Shaping a Minibinder against a MarR Family Regulator

A phenylalanine set among leucines marks a helical, largely hydrophobic site on the target, a bacterial MarR family transcriptional regulator. The binder was a 76-residue miniprotein that met this site with two helices. All structures and binding effects described here were computed estimates, which only experiments could confirm.

Target sequence: MPAAEEPAHAKQPGAPLDDRDYAALAAFRHALRRFLTFSEAAATAAGLTGQHYQALLVVRANPSTRQMTINELARQLLIKHNSAVGLVDRLVDQGLLVRKAASDDRRKVELRLTAKGLRVLDRLADRHRAELEHSGPHLRHLLQQLAQAMDHA

Starting binder: MNEKELEELLAELKIPLRVVAKPFMKFEREIRANPDIGDEEIEELKKELQQFYRELRQVIQFLEFEIKEAKKKKSS

The predicted pose of the binder on its target:
């Protein structure tokens, strides 16, 4: 039998963070980084970087009421415009994206996934979903612990 | 994870941004006022917070995409 006590850790409102609170934060961040390490490895196995994968996600998820321009992609990815241009060039070279002239202004460039790009994205999304089935409940448990530690009402 | 569980995880992930950032901003002000703490230490803390924020955002973006895809499959 474990000599365990798992006393309910009741924090007074406004109390400073203690060692258990910092341990909860560290555990949560560690679990988050493991999922992101998986994500990077999955993208690499598909011949992409994690940033390439994020770009495909953003283009695919873009609502039909908004034009997915290079500027919009840069904004969504929180990167500089020149970085987004280079990223798009690489994805076009790999046959995953195409550039098209926008219907309302032919000087604007819209981005669309190719059929190959959609298949790559779907395959990566399936792998992330499978990993989330494995790691998701643990991540959620750690989040709930962290939220309790940080909620000073 | 089903669609409901994904939505609950997404909502829970959005809470830490406020909870984590608030104490850090208070701490940053106190550190800046302390002459014994150097600018290099302050800059490193800022980099760590920014990286944590980016990590959270990447996972949130994936979950938002997955929830949308799950809803599309149900409606088709």
């Amino acid at each position: 039998m474990p000599a365990a006590e798992e006393p309910a850790h009741a924090k007074q409102p406004g109390a400073p963070l203690d060692d258990r609170d910092y341990a909860a934060l560290a555990a949560f961040r560690h679990a988050l980084r493991r999922f992101l390490t998986f994500s990077e490895a999955a993208a690499t196995a598909a011949g992409l970087t994690g940033q390439h994968y994020q770009a495909l996600l953003v283009v695919r998820a873009n609502p039909s009421t908004r034009q997915m321009t290079i500027n919009e992609l840069a904004r969504q990815l929180l990167i500089k415009h020149n970085s987004a241009v280079g990223l798009v060039d690489r994805l076009v070279d790999q046959g995953l994206l195409v550039r098209k002239a926008a219907s309302d202004d032919r000087r604007k460039v819209e981005l669309r996934l190719t059929a190959k790009g959609l298949r790559v994205l779907d395959r990566l999304a399936d792998r992330h979903r499978a990993e989330l089935e494995h790691s998701g409940p643990h991540l959620r448990h750690l989040l709930q612990q962290l939220a309790q530690a940080m909620d000073h009402a | 994870m089903n669609e409901k569980e994904l939505e609950e995880l997404l909502a829970e992930l959005k809470i830490p941004l406020r909870v984590v950032a608030k104490p850090f901003m208070k701490f940053e002000r106190e550190i800046r006022a302390n002459p014994d703490i150097g600018d290099e230490e302050i800059e490193e803390l800022k980099k760590e917070l920014q990286q944590f924020y980016r990590e959270l955002r990447q996972v949130i973006q994936f979950l938002e995409f997955e929830i949308k895809e799950a809803k599309k499959k149900k409606s088709s």

Each design was made from, and compared with, the incumbent, meaning the best binder up to that point.

Design 1. Val59Thr was predicted to weaken binding. The binder's Val59, on helix 2, had rested against target Leu32, Phe35 and Leu36, whereas threonine kept only Leu32. The two side chains are similar in shape, so the hydroxyl probably suited this nonpolar patch poorly.

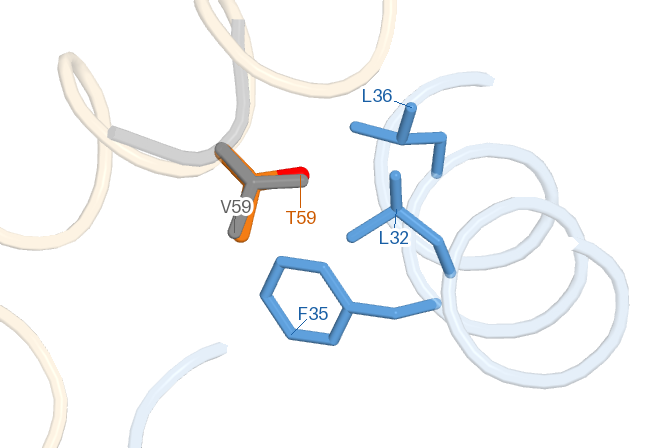
Val59Thr beside target Leu32, Phe35 and Leu36, with the old side chain gray, the new one orange and target residues blue. Each close-up shows one of several predicted models, with close polar atoms joined by dashes; the text goes by what most predictions agree on, which may be fewer bonds.

Design 2. The Phe62Ile variant was modeled as binding more tightly than the incumbent, and replaced it. Isoleucine preserved this helix 2 position's contacts with target Phe35 and His128 and added Tyr53 and Leu57. A compact, branched side chain apparently fitted the pocket better than a flat ring.

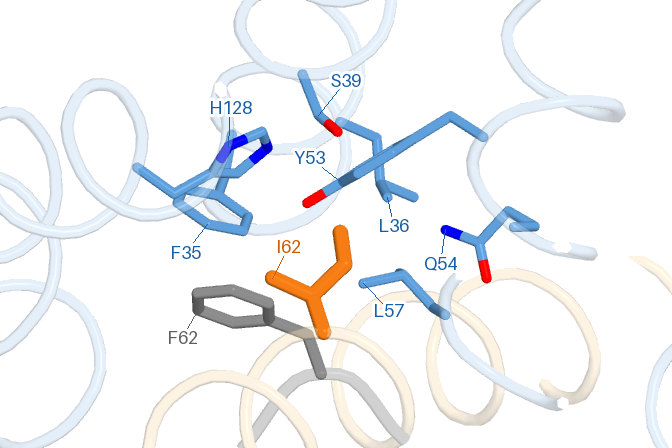
Phe62Ile among target Phe35, Tyr53, Leu57, His128 and their neighbors.

Design 3. Val20Pro appeared in the model to leave binding unaffected, and the incumbent stayed. Neither residue at this helix 1 position touched the target steadily, which may explain why even proline was tolerated.

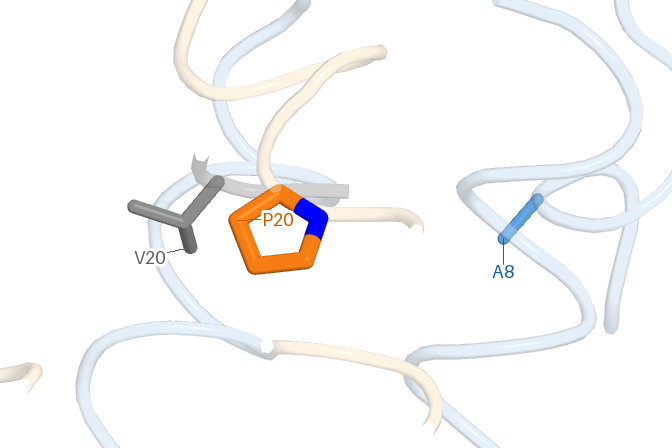
Val20Pro, shown with target Ala8.

Design 4. With Glu55Asp, the binder was expected to bind about as tightly, so the substitution was not kept. On helix 2, Glu55 had formed salt bridges with target Arg29 and Arg33. The shorter aspartate lost Arg29 but retained the Arg33 bridge and a contact with Leu36, which seemed sufficient.

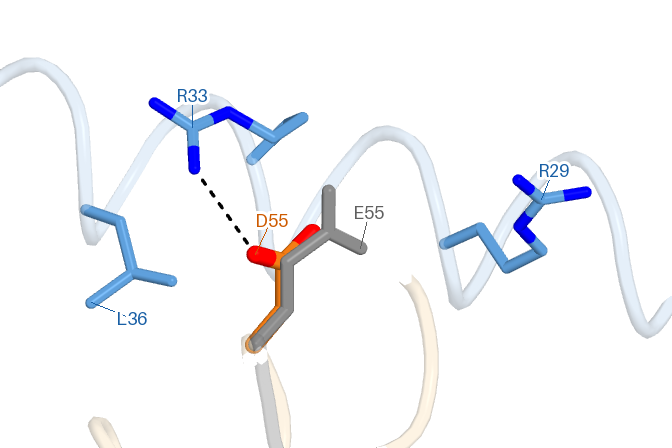
Glu55Asp near target Arg29, Arg33 and Leu36.

Design 5. Introducing Glu48Pro and Glu66Arg together lowered predicted affinity sharply. On helix 2, Pro48 exchanged a salt bridge with target Arg29 for a backbone hydrogen bond. Glu66 had lain against target Leu132, while Arg66 brought a positive charge up to Arg129. The lost bridge, helix strain from proline and charge repulsion were all plausible causes, but could not be separated.

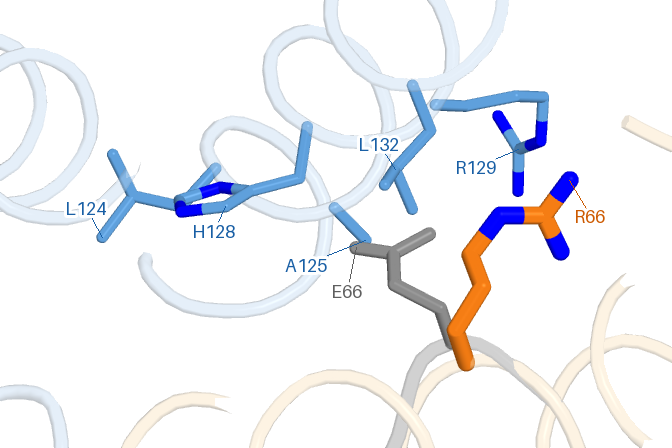
Glu66Arg near target His128, Arg129 and Leu132.

Design 6. The binder with Glu55Lys was a weaker predicted hit than the incumbent. Lysine still touched target Leu36, but forfeited both salt bridges and placed a like charge beside Arg33. Since aspartate had been tolerated, charge seemed to matter more here than length.

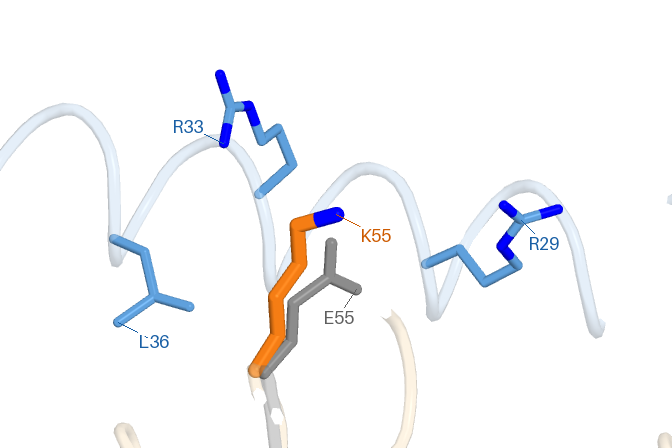
Glu55Lys near target Arg29, Arg33 and Leu36.

Design 7. Val59Met strengthened predicted binding and was carried forward. Methionine gave up valine's contact with target Leu36 but held Leu32 and Phe35, and the binder's Glu12 gained contacts with target Leu143 and Gln144. Unlike threonine, methionine kept the patch nonpolar, and its flexibility may have let the helices settle better, although the local contacts alone did not explain the gain.

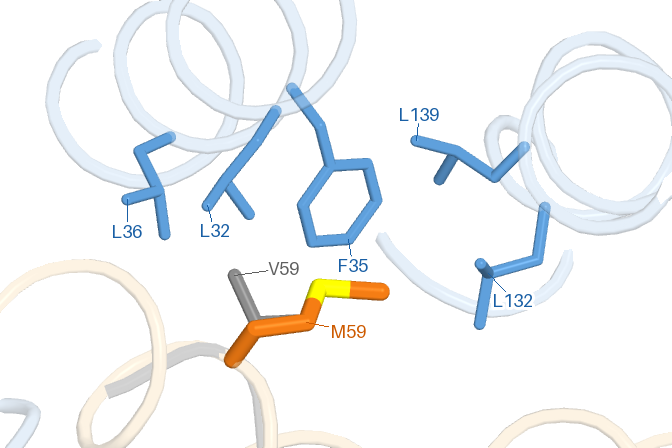
Val59Met among target Leu32, Phe35, Leu36, Leu132 and Leu139.

Design 8. The Phe65Asp variant was predicted to bind far less tightly than the incumbent. The helix 2 ring had nestled against target Leu57, Arg60, Leu121 and Ala125. The variant could not be placed reliably, so its contacts were unknown, but a small, charged side chain would probably fill this mostly nonpolar pocket badly.

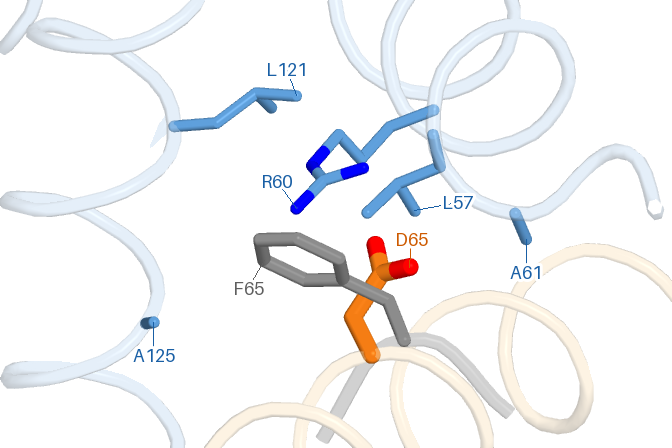
Phe65Asp, with the variant laid onto the earlier design's pose, near target Leu57, Arg60, Leu121 and Ala125.

Design 9. Leu13Gln appeared in the model to impair binding severely. From helix 1, leucine had reached target Phe28 and Leu143, whereas glutamine made no lasting contact. The binder's Met1 also lost its hold, and new contacts arose farther along the chain, suggesting that the helix had shifted without its hydrophobic anchor.

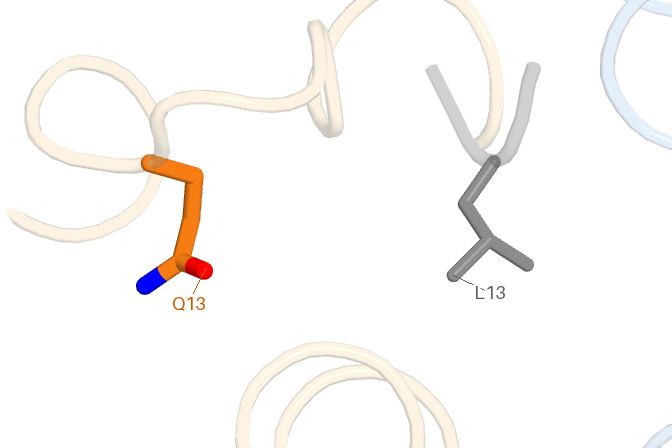
Leu13Gln, with the old binder laid onto the new pose and no target residue close enough to draw.

Design 10. With Glu12Ile and Glu66Asp, the binder was expected to bind much less tightly. On helix 1, Ile12 still touched target Leu143 and Gln144, but lacked glutamate's salt bridge to Arg140 and hydrogen bond to Gln144. Asp66 stayed against target Ala125 and added a backbone hydrogen bond with Arg129. The polar losses at position 12 offered one explanation, though neither substitution was tested alone.

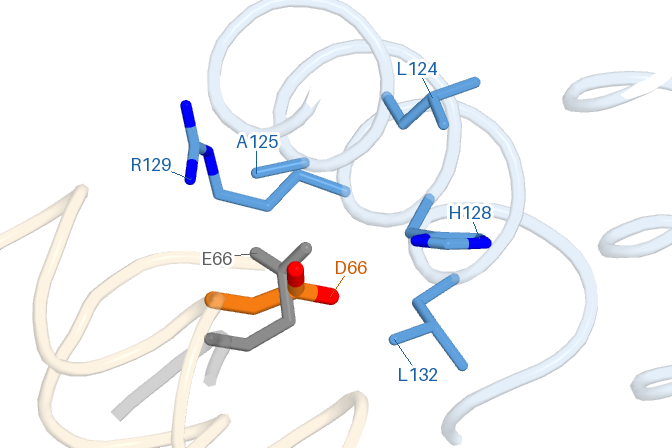
Glu66Asp near target Ala125, His128 and Arg129.

Design 11. Introducing Glu12Pro lowered predicted affinity. Proline retained only the contact with target Leu143, losing the bonds to Arg140 and Gln144 as isoleucine had. This supported a role for the carboxylate, although proline may also have disturbed helix 1.

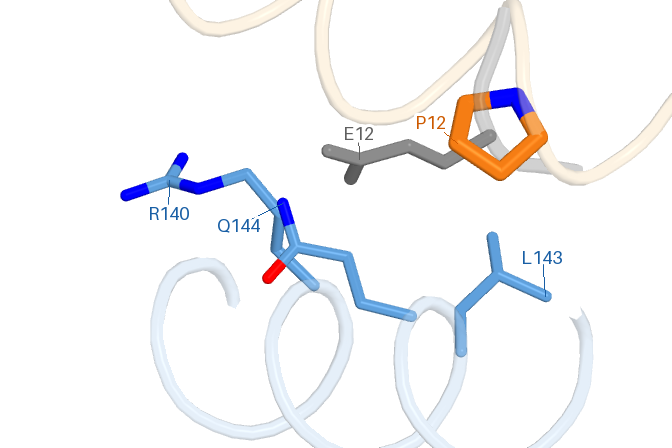
Glu12Pro beside target Arg140, Leu143 and Gln144.

Design 12. The binder with Leu63Gln was a far weaker predicted hit than the incumbent. Both side chains merely grazed target Leu132, so direct contacts did not account for the size of the loss. The leucine may have helped support helix 2 or shield nearby hydrophobic surfaces.

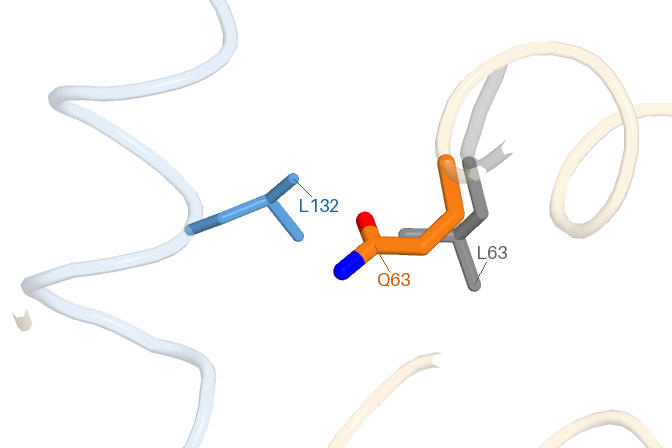
Leu63Gln beside target Leu132.

Design 13. Leu9Met and Gln61Arg together strengthened predicted binding, and both passed into the new incumbent. On helix 1, Met9 kept leucine's contact with target Arg140 and added Leu139 and Leu143. On helix 2, Arg61 preserved glutamine's contacts with target Val58 and the Gln76 backbone, while gaining Leu57 and a hydrogen bond to Gln54. Both longer side chains reached more of the target, and either could have supplied the benefit.

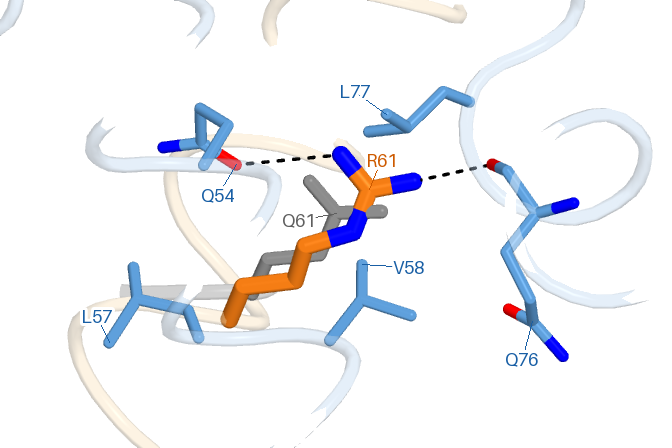
Gln61Arg among target Gln54, Leu57, Val58, Gln76 and Leu77.

Design 14. The Glu48Asp variant was modeled as binding about as tightly as the incumbent, which was retained. Either acid formed a salt bridge with target Arg29, whose long, flexible side chain presumably absorbed the difference in reach.

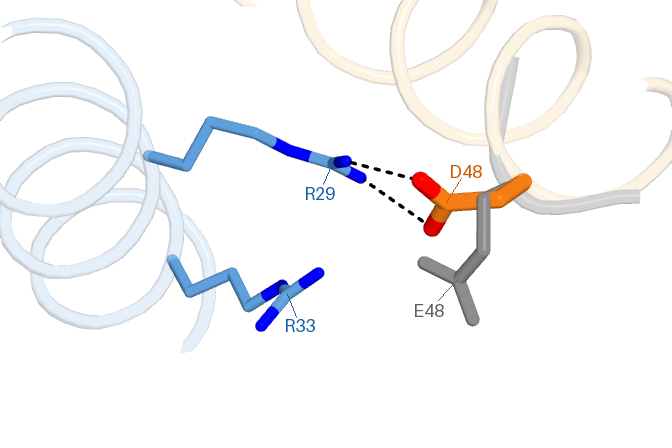
Glu48Asp near target Arg29 and Arg33.

Design 15. Arg54Lys appeared to leave modeled binding unaffected and was not adopted. On helix 2, arginine had only brushed target Leu78, while lysine lay more fully against it. The charge was conserved, and the extra contact apparently added little.

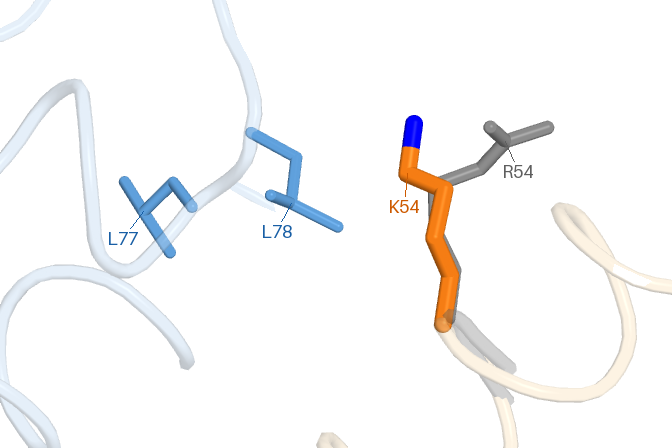
Arg54Lys beside target Leu77 and Leu78.

Design 16. With Met9Phe and Pro16Arg, the binder was expected to bind about as tightly, and the incumbent stood. Phe9 met target Leu139, Arg140 and Leu143, just as methionine had. Also on helix 1, Arg16 kept proline's contact with target Leu143, traded Met150 for Leu146 and formed a salt bridge with Asp151. The binder's Ile15 and Val19 lost their contacts with target Ala147 and Met150, so gains and losses may have canceled.

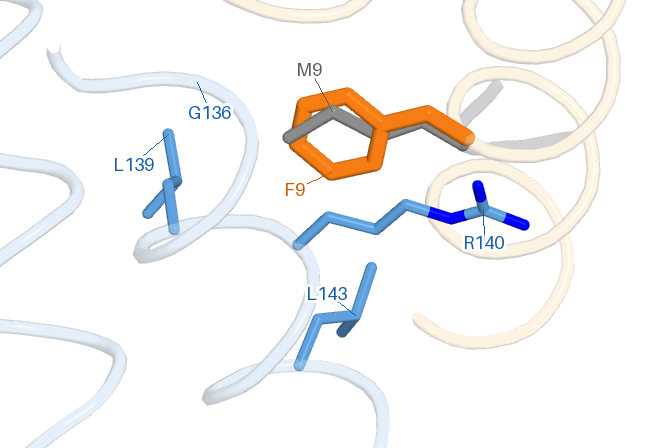
Met9Phe near target Gly136, Leu139, Arg140 and Leu143.

Design 17. Introducing Glu69Gln kept predicted affinity about level, and it was not carried forward. On helix 2, glutamate had faced the like charge of target Asp122, whereas glutamine hydrogen-bonded to it and touched Ala125. The better pairing brought no clear benefit, perhaps because water already screened the repulsion.

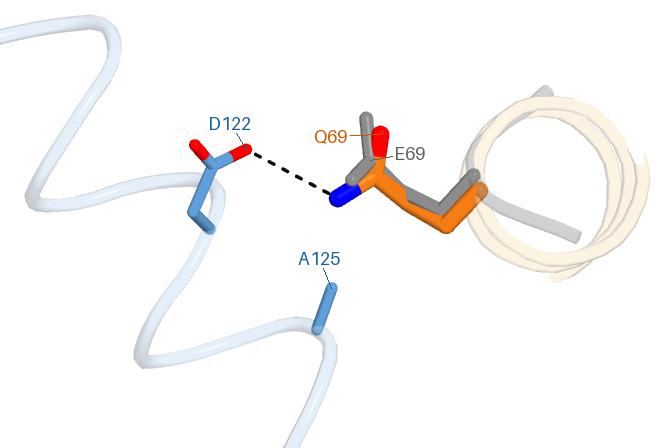
Glu69Gln beside target Asp122 and Ala125.

The best binder overall was design 13, which carried Leu9Met, Val59Met, Gln61Arg and Phe62Ile. It was predicted to bind far better than the starting binder, and its interface was modeled with confidence.

Final binder: MNEKELEEMLAELKIPLRVVAKPFMKFEREIRANPDIGDEEIEELKKELQQFYRELRQMIRILEFEIKEAKKKKSS

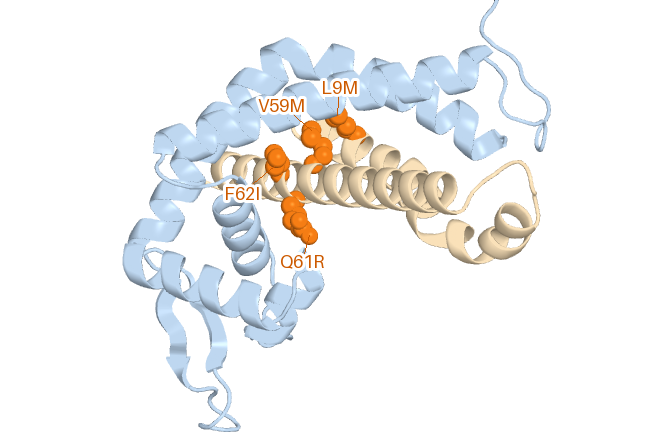
The whole final complex, with the target pale blue, the binder pale orange and side chains that differ from the start shown as orange spheres.

The predictions favored a binder built around hydrophobic anchors. On helix 2, these were methionine at 59 against target Leu32 and Phe35, isoleucine at 62 against Phe35, Tyr53 and His128, and phenylalanine at 65 against Leu57 and Leu121, with leucine retained at 63. On helix 1, leucine at 13 lay against target Leu143. Methionine at 9 and arginine at 61 were favored as a pair.

Around these anchors, the predictions favored acidic binder residues facing target arginines: glutamate at 12 for Arg140, and either acid at 48 and 55 for Arg29 and Arg33. The substitutions tried at binder positions 20, 54 and 69 made little difference. The main things to avoid were polar side chains at 13, 59, 63 and 65, a positive charge at 55 and proline at 12. Paired substitutions also cast suspicion on isoleucine at 12, proline at 48, and arginine or aspartate at 66.